Designing a minibinder against a Thermoleophilia nicotinamidase

This site on the nicotinamidase from Thermoleophilia mixes chemistries that are awkward to satisfy together. Leucine, alanine and aromatic side chains lie among several carboxylates and an arginine, spread over helices and loops. A binder has to cover nonpolar surface without stranding the neighbouring charges away from water. The structures and binding outcomes described here all come from computation, not measurement.

Target sequence: MAEALLIVDFQNDFTPPEGALAVPEGDEIASRLNDLAGSDRFELVVATRDWHPPDHSSFVDQGGPWPVHCVQGTEGAELHPALDRERVDVVLDKGQDRETEGYSAFERPDLSRLLGERGIDSVYLAGLATNICVRGTALDALAEGYTVTVDTGASRGVDAEGVVPTAAAVSELSQAGATVV

Starting binder, 70 residues: MNKEELFIFLLEKLIKAEFKLIKFLYDFYKKNGGGKKEMTEEEKKEYRALIFNVKLTMYDVKFSYKRLIQ

Backbone model:
Amino acid sequence: MAEALLIVDFQNDFTPPEGALAVPEGDEIASRLNDLAGSDRFELVVATRDWHPPDHSSFVDQGGPWPVHCVQGTEGAELHPALDRERVDVVLDKGQDRETEGYSAFERPDLSRLLGERGIDSVYLAGLATNICVRGTALDALAEGYTVTVDTGASRGVDAEGVVPTAAAVSELSQAGATVV
Amino acid sequence: MNKEELFIFLLEKLIKAEFKLIKFLYDFYKKNGGGKKEMTEEEKKEYRALIFNVKLTMYDVKFSYKRLIQ
Repeated sequence: MAEALLIVDFQNDFTPPEGALAVPEGDEIASRLNDLAGSDRFELVVATRDWHPPDHSSFVDQGGPWPVHCVQGTEGAELHPALDRERVDVVLDKGQDRETEGYSAFERPDLSRLLGERGIDSVYLAGLATNICVRGTALDALAEGYTVTVDTGASRGVDAEGVVPTAAAVSELSQAGATVV
Repeated sequence: MNKEELFIFLLEKLIKAEFKLIKFLYDFYKKNGGGKKEMTEEEKKEYRALIFNVKLTMYDVKFSYKRLIQ
């Protein structure tokens, strides 16, 4: 059984104190992410990035719910510097067109190819935000037929009015068949 | 869950998200004389979040469906 670590969107714009869309305590996961990425348990370590055009449909000025964030080529879109980049095998960008949502790493067809080439049948998810991109990636991994683990200790959620609460998203993932740790 | 069960599970989530959006709009229009007043900034924020949740769950359903029919 071969497993991949998917580090979802651990980026400057999603972390305190300066992030445009900071996830509360989002920077605090760095130590656990590095421990996971440096362990011998994963055949592949992937880090994903939201990588949006300046007019992305998710932005408030475009009718979406979020402030401008993770704009292509900006410092805000870079992986957080506390992440040990030497432990990351692949960086995958998502949400790269105006209407490409970026809710899931599996919007990238090359993710499934990379996993398949290595005989990986299990994915271990960590990152930001538990209730958005981690959730979406987990559901897509389940739909692809992977065994899915979501590490809530290495993830943080963004609880906003009208958005699915973090606790509800975790329950949803468990009901759908993910192992929550 | 198998693929069919996952698709149905996600479809139910989409239907619930759509119902919440419809309920919000109905309550807003009823409270504000049939929609004659504009939304407050807080109401706009909630509205955008409800739209987002519909889009999110719609994506989930579409992705799951594609894998179901493969």

The binder meets the target with two helices. Helix 1 lies against target L139, L142, A143, E172, Q175 and A176. Helix 2 runs from the target loops carrying P65, Y103 and G162 to target D140 and E144. Each variant is made from, and compared with, the best design so far, called the reference.

1. The mutations are L to F at position 6, E to S at position 46, R to Q at position 48 and F to I at position 63. The predicted effect is strongly negative. In the reference, binder L6 rests on target L142 and A143, while binder F63 covers target F106, D140, A143 and E144. Binder E46 sits near target E161, and binder R48 touches target G64. The variant has no reliable placement, possibly because both hydrophobic residues around target A143 change shape, though no mutation is isolated.

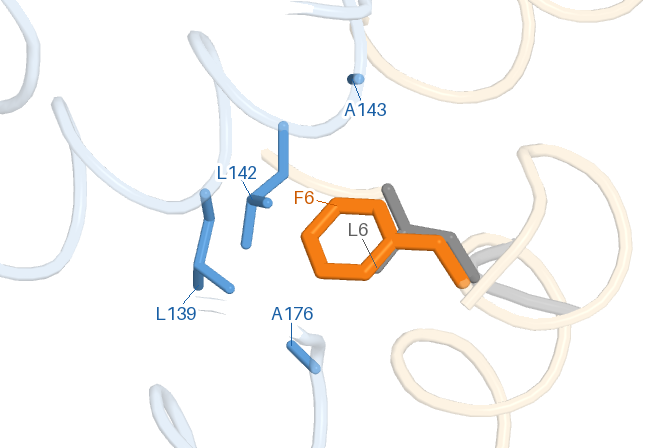
L to F at position 6, laid onto the reference pose near target L139, L142, A143 and A176, with the old side chain gray, the new one orange and target residues blue. Dashes in these pictures mark polar contacts in a single prediction; the text counts only contacts that most of the models share.

2. M to E at position 1 is predicted to be severely damaging. The binder's N-terminal methionine lies against target A176, and with glutamate there, no dependable binding mode emerges. A plausible reason is that a carboxylate is unwelcome beside a helix that already carries target E172.

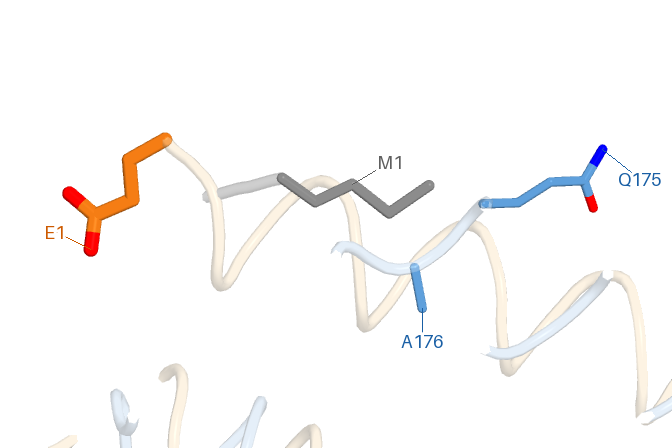
M to E at position 1, overlaid on the reference pose beside target Q175 and A176.

3. With R to K at position 67, predicted affinity increases. Both side chains, near the end of helix 2, lie against target A143 and E144 and form a salt bridge with E144. Lysine offers the same charge in a smaller group, but the unchanged contacts do not explain the gain. This variant becomes the reference.

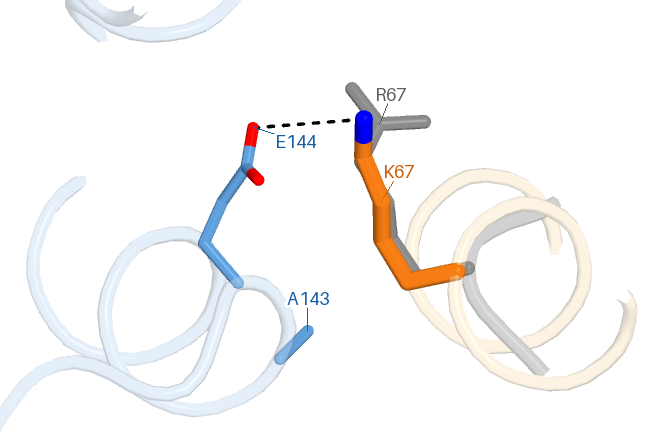
R to K at position 67, with target A143 and E144.

4. This variant combines K to P at position 3, L to S at position 6, K to A at position 13 and A to V at position 49. Predicted affinity decreases sharply, and the binder's placement becomes uncertain. Serine probably cannot replace leucine against target L142 and A143, nor alanine reach target E172 as lysine does. Proline may also disturb the start of helix 1, and valine may crowd target G162. These possibilities cannot be separated.

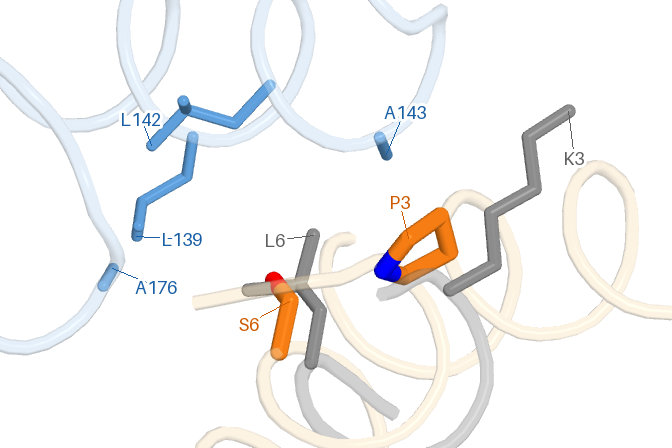
L to S at position 6 and K to P at position 3, superimposed on the reference pose with target L139, L142, A143 and A176.

5. F to V at position 52 is predicted to be highly deleterious. The phenylalanine projects from helix 2 into a cluster of target P65, W66, Y103 and I132, natural partners for an aromatic ring. The valine variant yields no convincing complex. Its shorter reach may matter, as may its beta-branching, which suits a helix poorly.

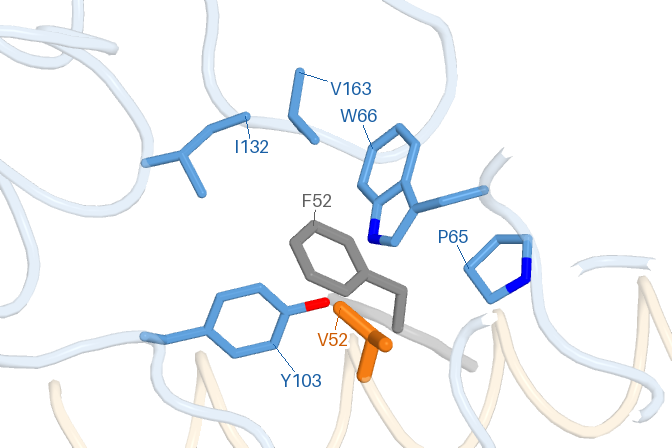
F to V at position 52, among target P65, W66, Y103, I132 and V163.

6. For F to L at position 63, the predicted effect is strongly negative. The reference ring spans target F106, D140, A143 and E144, and with leucine the binder cannot be placed with confidence. Hydrophobicity alone therefore seems insufficient, and the broad, flat face of the ring is probably what fits.

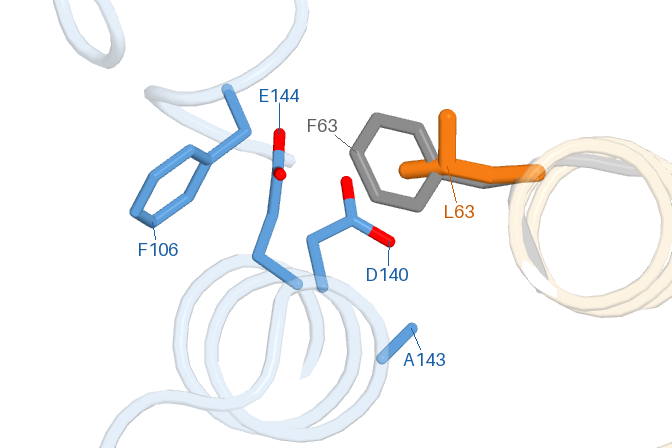
F to L at position 63, laid onto the reference pose with target F106, D140, A143 and E144.

7. The mutation is F to W at position 52, and predicted affinity decreases greatly. Tryptophan keeps the aromatic character that suits target P65, W66, Y103 and I132, yet no trustworthy pose results. The larger indole may not fit the space that phenylalanine occupies.

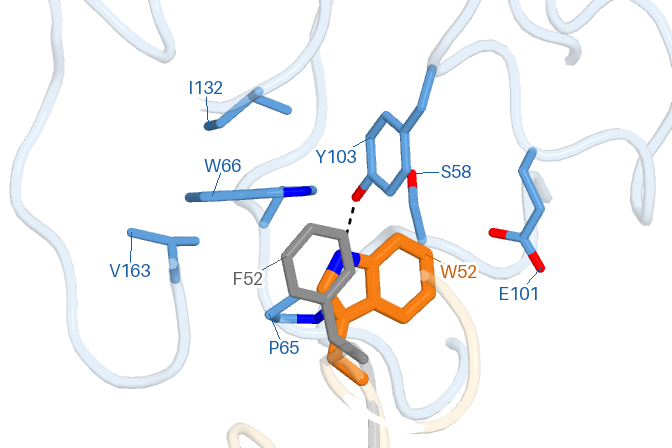
F to W at position 52, with target S58, P65, W66, E101, Y103, I132 and V163.

8. K to V at position 3 is predicted to be very damaging. This helix 1 lysine only grazes target A143, so its contacts do not account for the loss of a reliable pose. An effect on the start of the helix or on overall charge is possible but speculative.

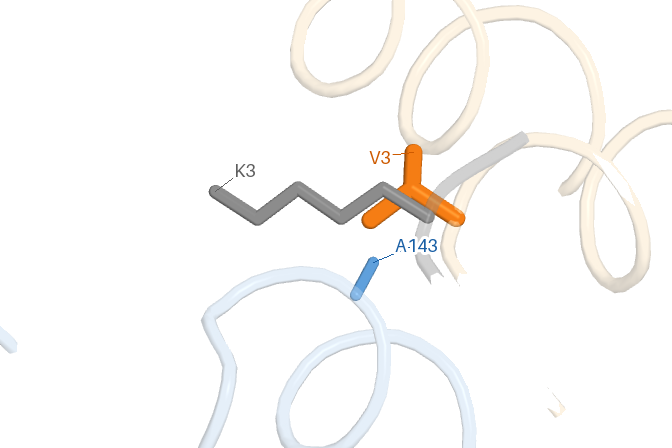
K to V at position 3, beside target A143.

9. Here the mutations are I to K at position 15, K to E at position 44, T to S at position 57 and K to R at position 62. The predicted effect is negative. Binder T57 brushes target R135 and serine does not, while the other positions have no persistent contact before or after. So small a change explains little, and the cost may lie in the binder's own packing or charge.

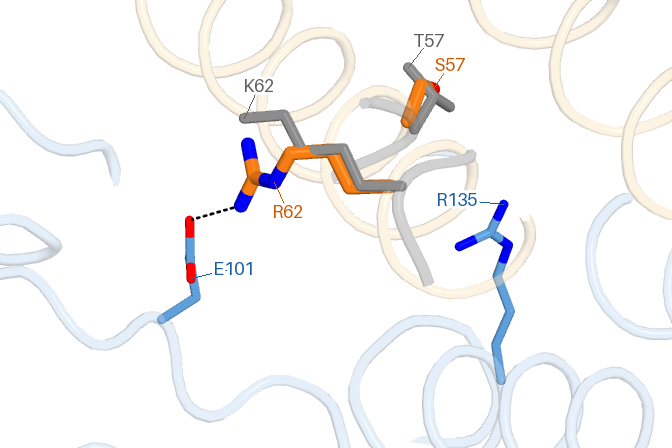
T to S at position 57 and K to R at position 62, with target E101 and R135.

10. The variant carries E to D at position 46, F to N at position 52, K to N at position 55 and S to A at position 64, and is predicted to be deleterious. Binder N52 keeps target P65 but gives up W66, Y103 and I132, a likely source of the loss. Binder D46 remains near the like charge of target E161, N55 loses a glancing contact with target E101, and A64 still skims target A143. Elsewhere, binder K45 settles against target E161 and binder A49 leaves target G162. A pose survives with asparagine at 52, so losing the ring cannot by itself explain the valine result.

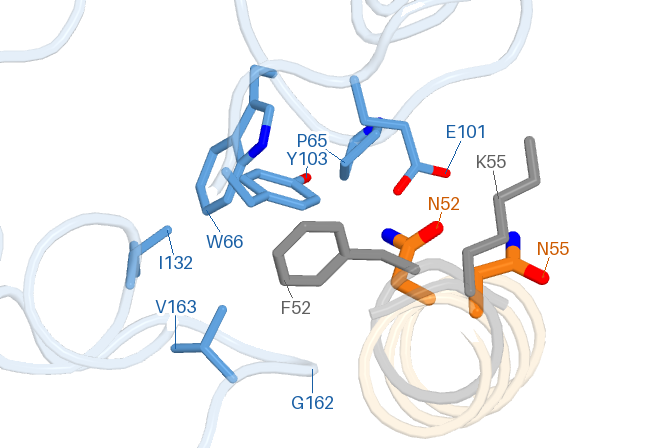
F to N at position 52 and K to N at position 55, with target P65, W66, E101, Y103, I132, G162 and V163.

11. This variant combines M to K at position 1, K to A at position 45, L to M at position 56 and Y to R at position 59. Predicted affinity increases greatly. Binder Y59 lies against target S104 and hydrogen bonds to D140, whereas R59 forms a salt bridge with D140 and a hydrogen bond to the backbone of target G136. Binder K1 keeps the contact with target A176 and adds a hydrogen bond to the backbone of Q175. Binder M56 rests on target Y103 as leucine does, and A45 just reaches target E161. Elsewhere, binder F52 trades target I132 for V163, binder E46 is no longer close to target E161, and binder D60 gains target L139 while approaching the like charge of E172. The new polar bonds plausibly drive the gain on this acidic surface, but no mutation can be credited alone. All four are carried into the new reference.

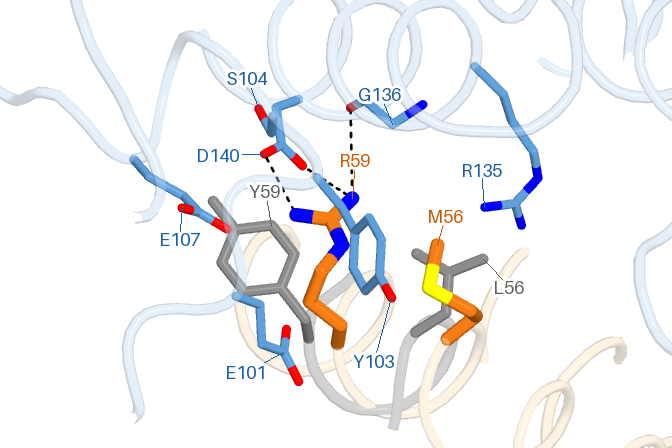
Y to R at position 59 and L to M at position 56, with target E101, Y103, S104, E107, R135, G136 and D140.

12. K to R at position 62 is predicted to be neutral. Neither side chain engages the target consistently, and the charge is conserved. Binder A45 closes on target E161 and binder F52 loses target Y103, with no evident net effect. The reference keeps lysine.

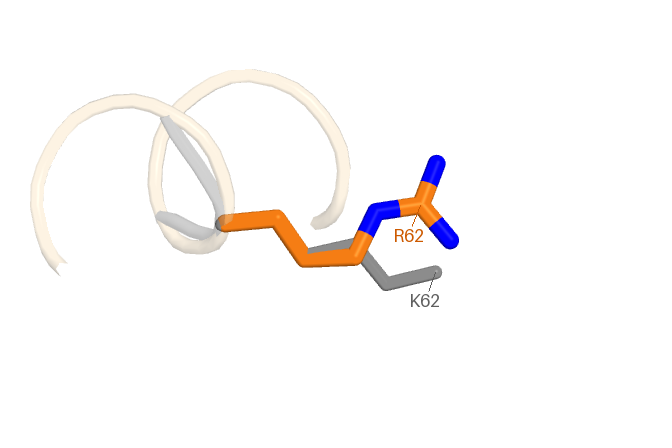
K to R at position 62, with no target residue near enough to draw.

13. The mutations are K to M at position 1, N to T at position 2, A to K at position 45 and F to R at position 63. Predicted affinity decreases. Binder R63 forms a salt bridge with target D140 but abandons F106, A143 and E144. Binder R59 leaves target D140 and G136, pairing instead with E101 and E107 and leaning on Y103, which suggests that the two arginines compete for one carboxylate. Binder M1 also lacks the hydrogen bond to target Q175, while K45 contacts target E161 and T2 stays clear. The added salt bridges apparently do not repay the combined losses.

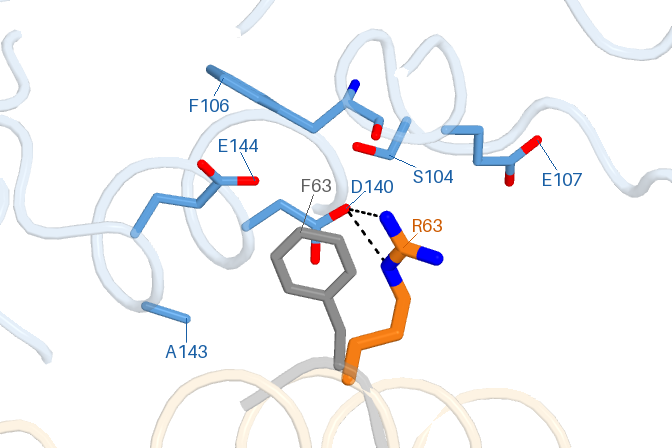
F to R at position 63, with target S104, F106, E107, D140, A143 and E144.

14. Together, L to W at position 6, A to S at position 45, A to M at position 49 and K to F at position 67 are predicted to be severely deleterious. No credible complex is available to interpret. Tryptophan may be too bulky against target L142 and A143, as may methionine against target G162, and phenylalanine cannot reproduce lysine's salt bridge with target E144. Binder A45 has only a marginal contact to lose.

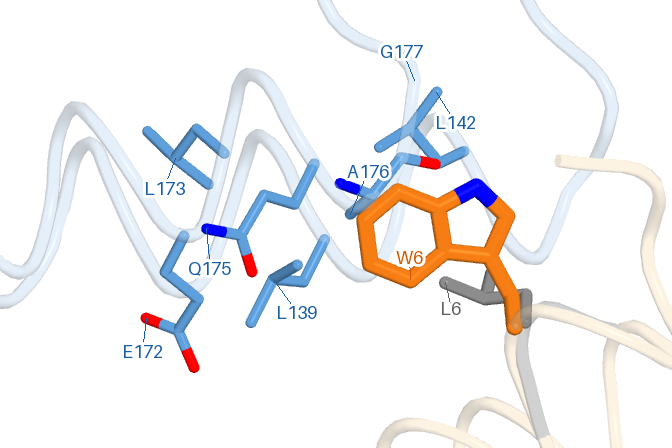
L to W at position 6, overlaid on the reference pose with target L139, L142, E172, L173, Q175, A176 and G177.

15. For F to E at position 63, the predicted effect is negative. Glutamate loses the ring's contacts with target F106, A143 and E144 and puts a like charge against D140. The hydrogen bonds from binder K1 and R59 to the target backbone also disappear. Lost packing and repulsion are reasonable causes, though the contacts do not show why glutamate costs less here than leucine does in the earlier reference.

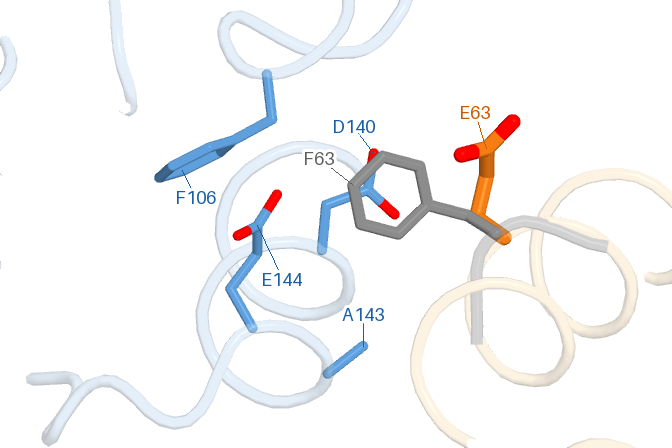
F to E at position 63, with target F106, D140, A143 and E144.

16. T to N at position 40 is predicted to be tolerated, with essentially no change. One small polar residue replaces another in a binder loop, and neither holds any contact with the target. Binder F52 picks up target G162 without apparent benefit, and the reference is unchanged.

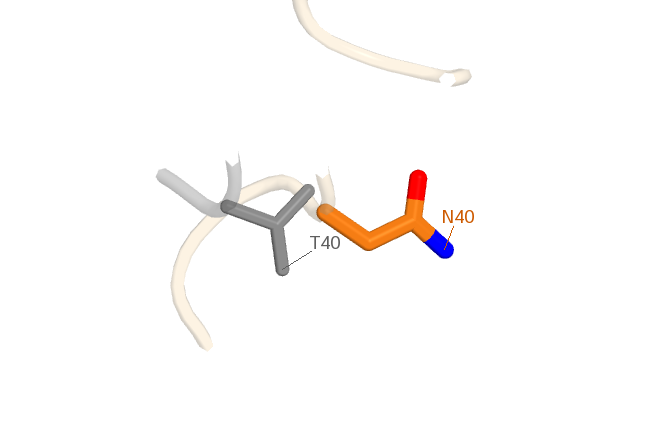
T to N at position 40, with no target residue close enough to show.

17. The variant carries K to P at position 13, R to N at position 59, F to V at position 63 and K to W at position 67. Predicted affinity decreases steeply, leaving no well-defined pose. The mutations remove the salt-bridge partners of target E172, D140 and E144, along with the ring against target F106. Proline probably distorts helix 1 as well. Any of these could contribute.

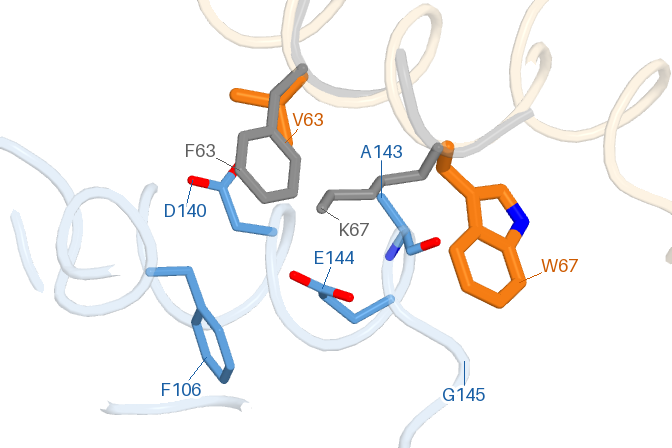
F to V at position 63 and K to W at position 67, laid onto the reference pose with target F106, D140, A143, E144 and G145.

18. S to N at position 64 is predicted to be highly damaging. The helix 2 serine makes only light contact with target A143, yet with asparagine the binder has no dependable placement. Alanine keeps that light contact in variant 10, so there may be room here only for a small side chain.

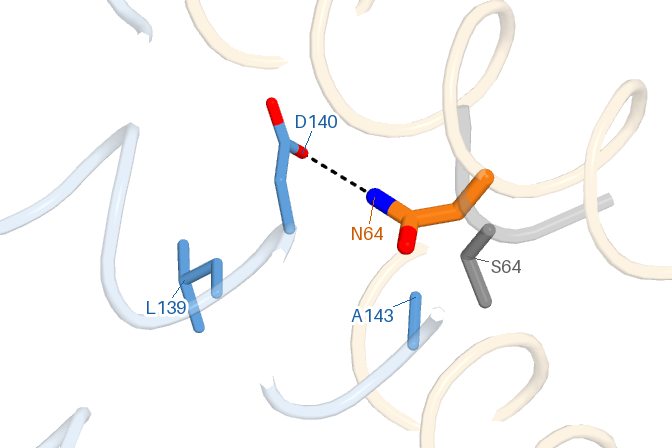
S to N at position 64, with target L139, D140 and A143.

The best design overall is variant 11, which has a confidently modelled interface and is predicted to bind far better than the start. It carries M to K at position 1, K to A at position 45, L to M at position 56, Y to R at position 59 and R to K at position 67.

Final sequence: KNKEELFIFLLEKLIKAEFKLIKFLYDFYKKNGGGKKEMTEEEKAEYRALIFNVKMTMRDVKFSYKKLIQ

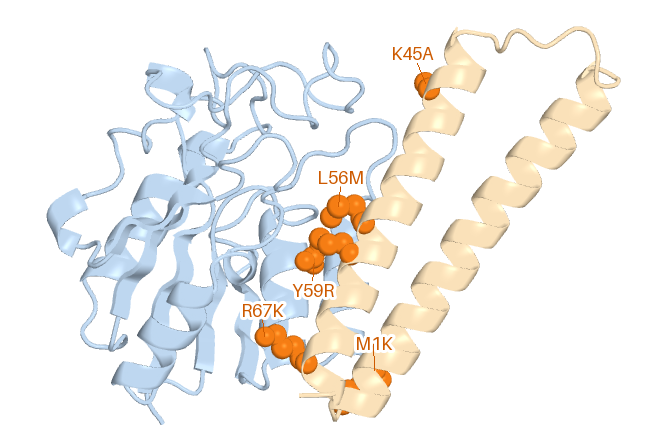
The whole final complex, with the target pale blue, the binder pale orange and side chains that differ from the start as orange spheres.

The predictions favor a binder with two phenylalanine anchors on helix 2: F52 against target P65, W66, Y103 and V163, and F63 across target F106, D140, A143 and E144. Every variant replacing either one fares worse. Binder L6, F9, L10, A49 and M56 supply the surrounding nonpolar packing, although none is tested alone.

Around that packing, the predictions favor positive side chains that each have their own partner: binder K13 with target E172, R59 with target D140 and the G136 backbone, K67 with target E144, and K1 with the target Q175 backbone. Binder D60 answers target R135 with the opposite polarity. Only the preference for lysine over arginine at 67 is a gain isolated by a single mutation.

They disfavor glutamate at binder position 1 or 63, valine at 3, asparagine at 64, and even conservative-looking replacements of the phenylalanines. More tentatively, they favor keeping binder positions 49 and 64 small, position 6 leucine-sized, and a single arginine paired with target D140.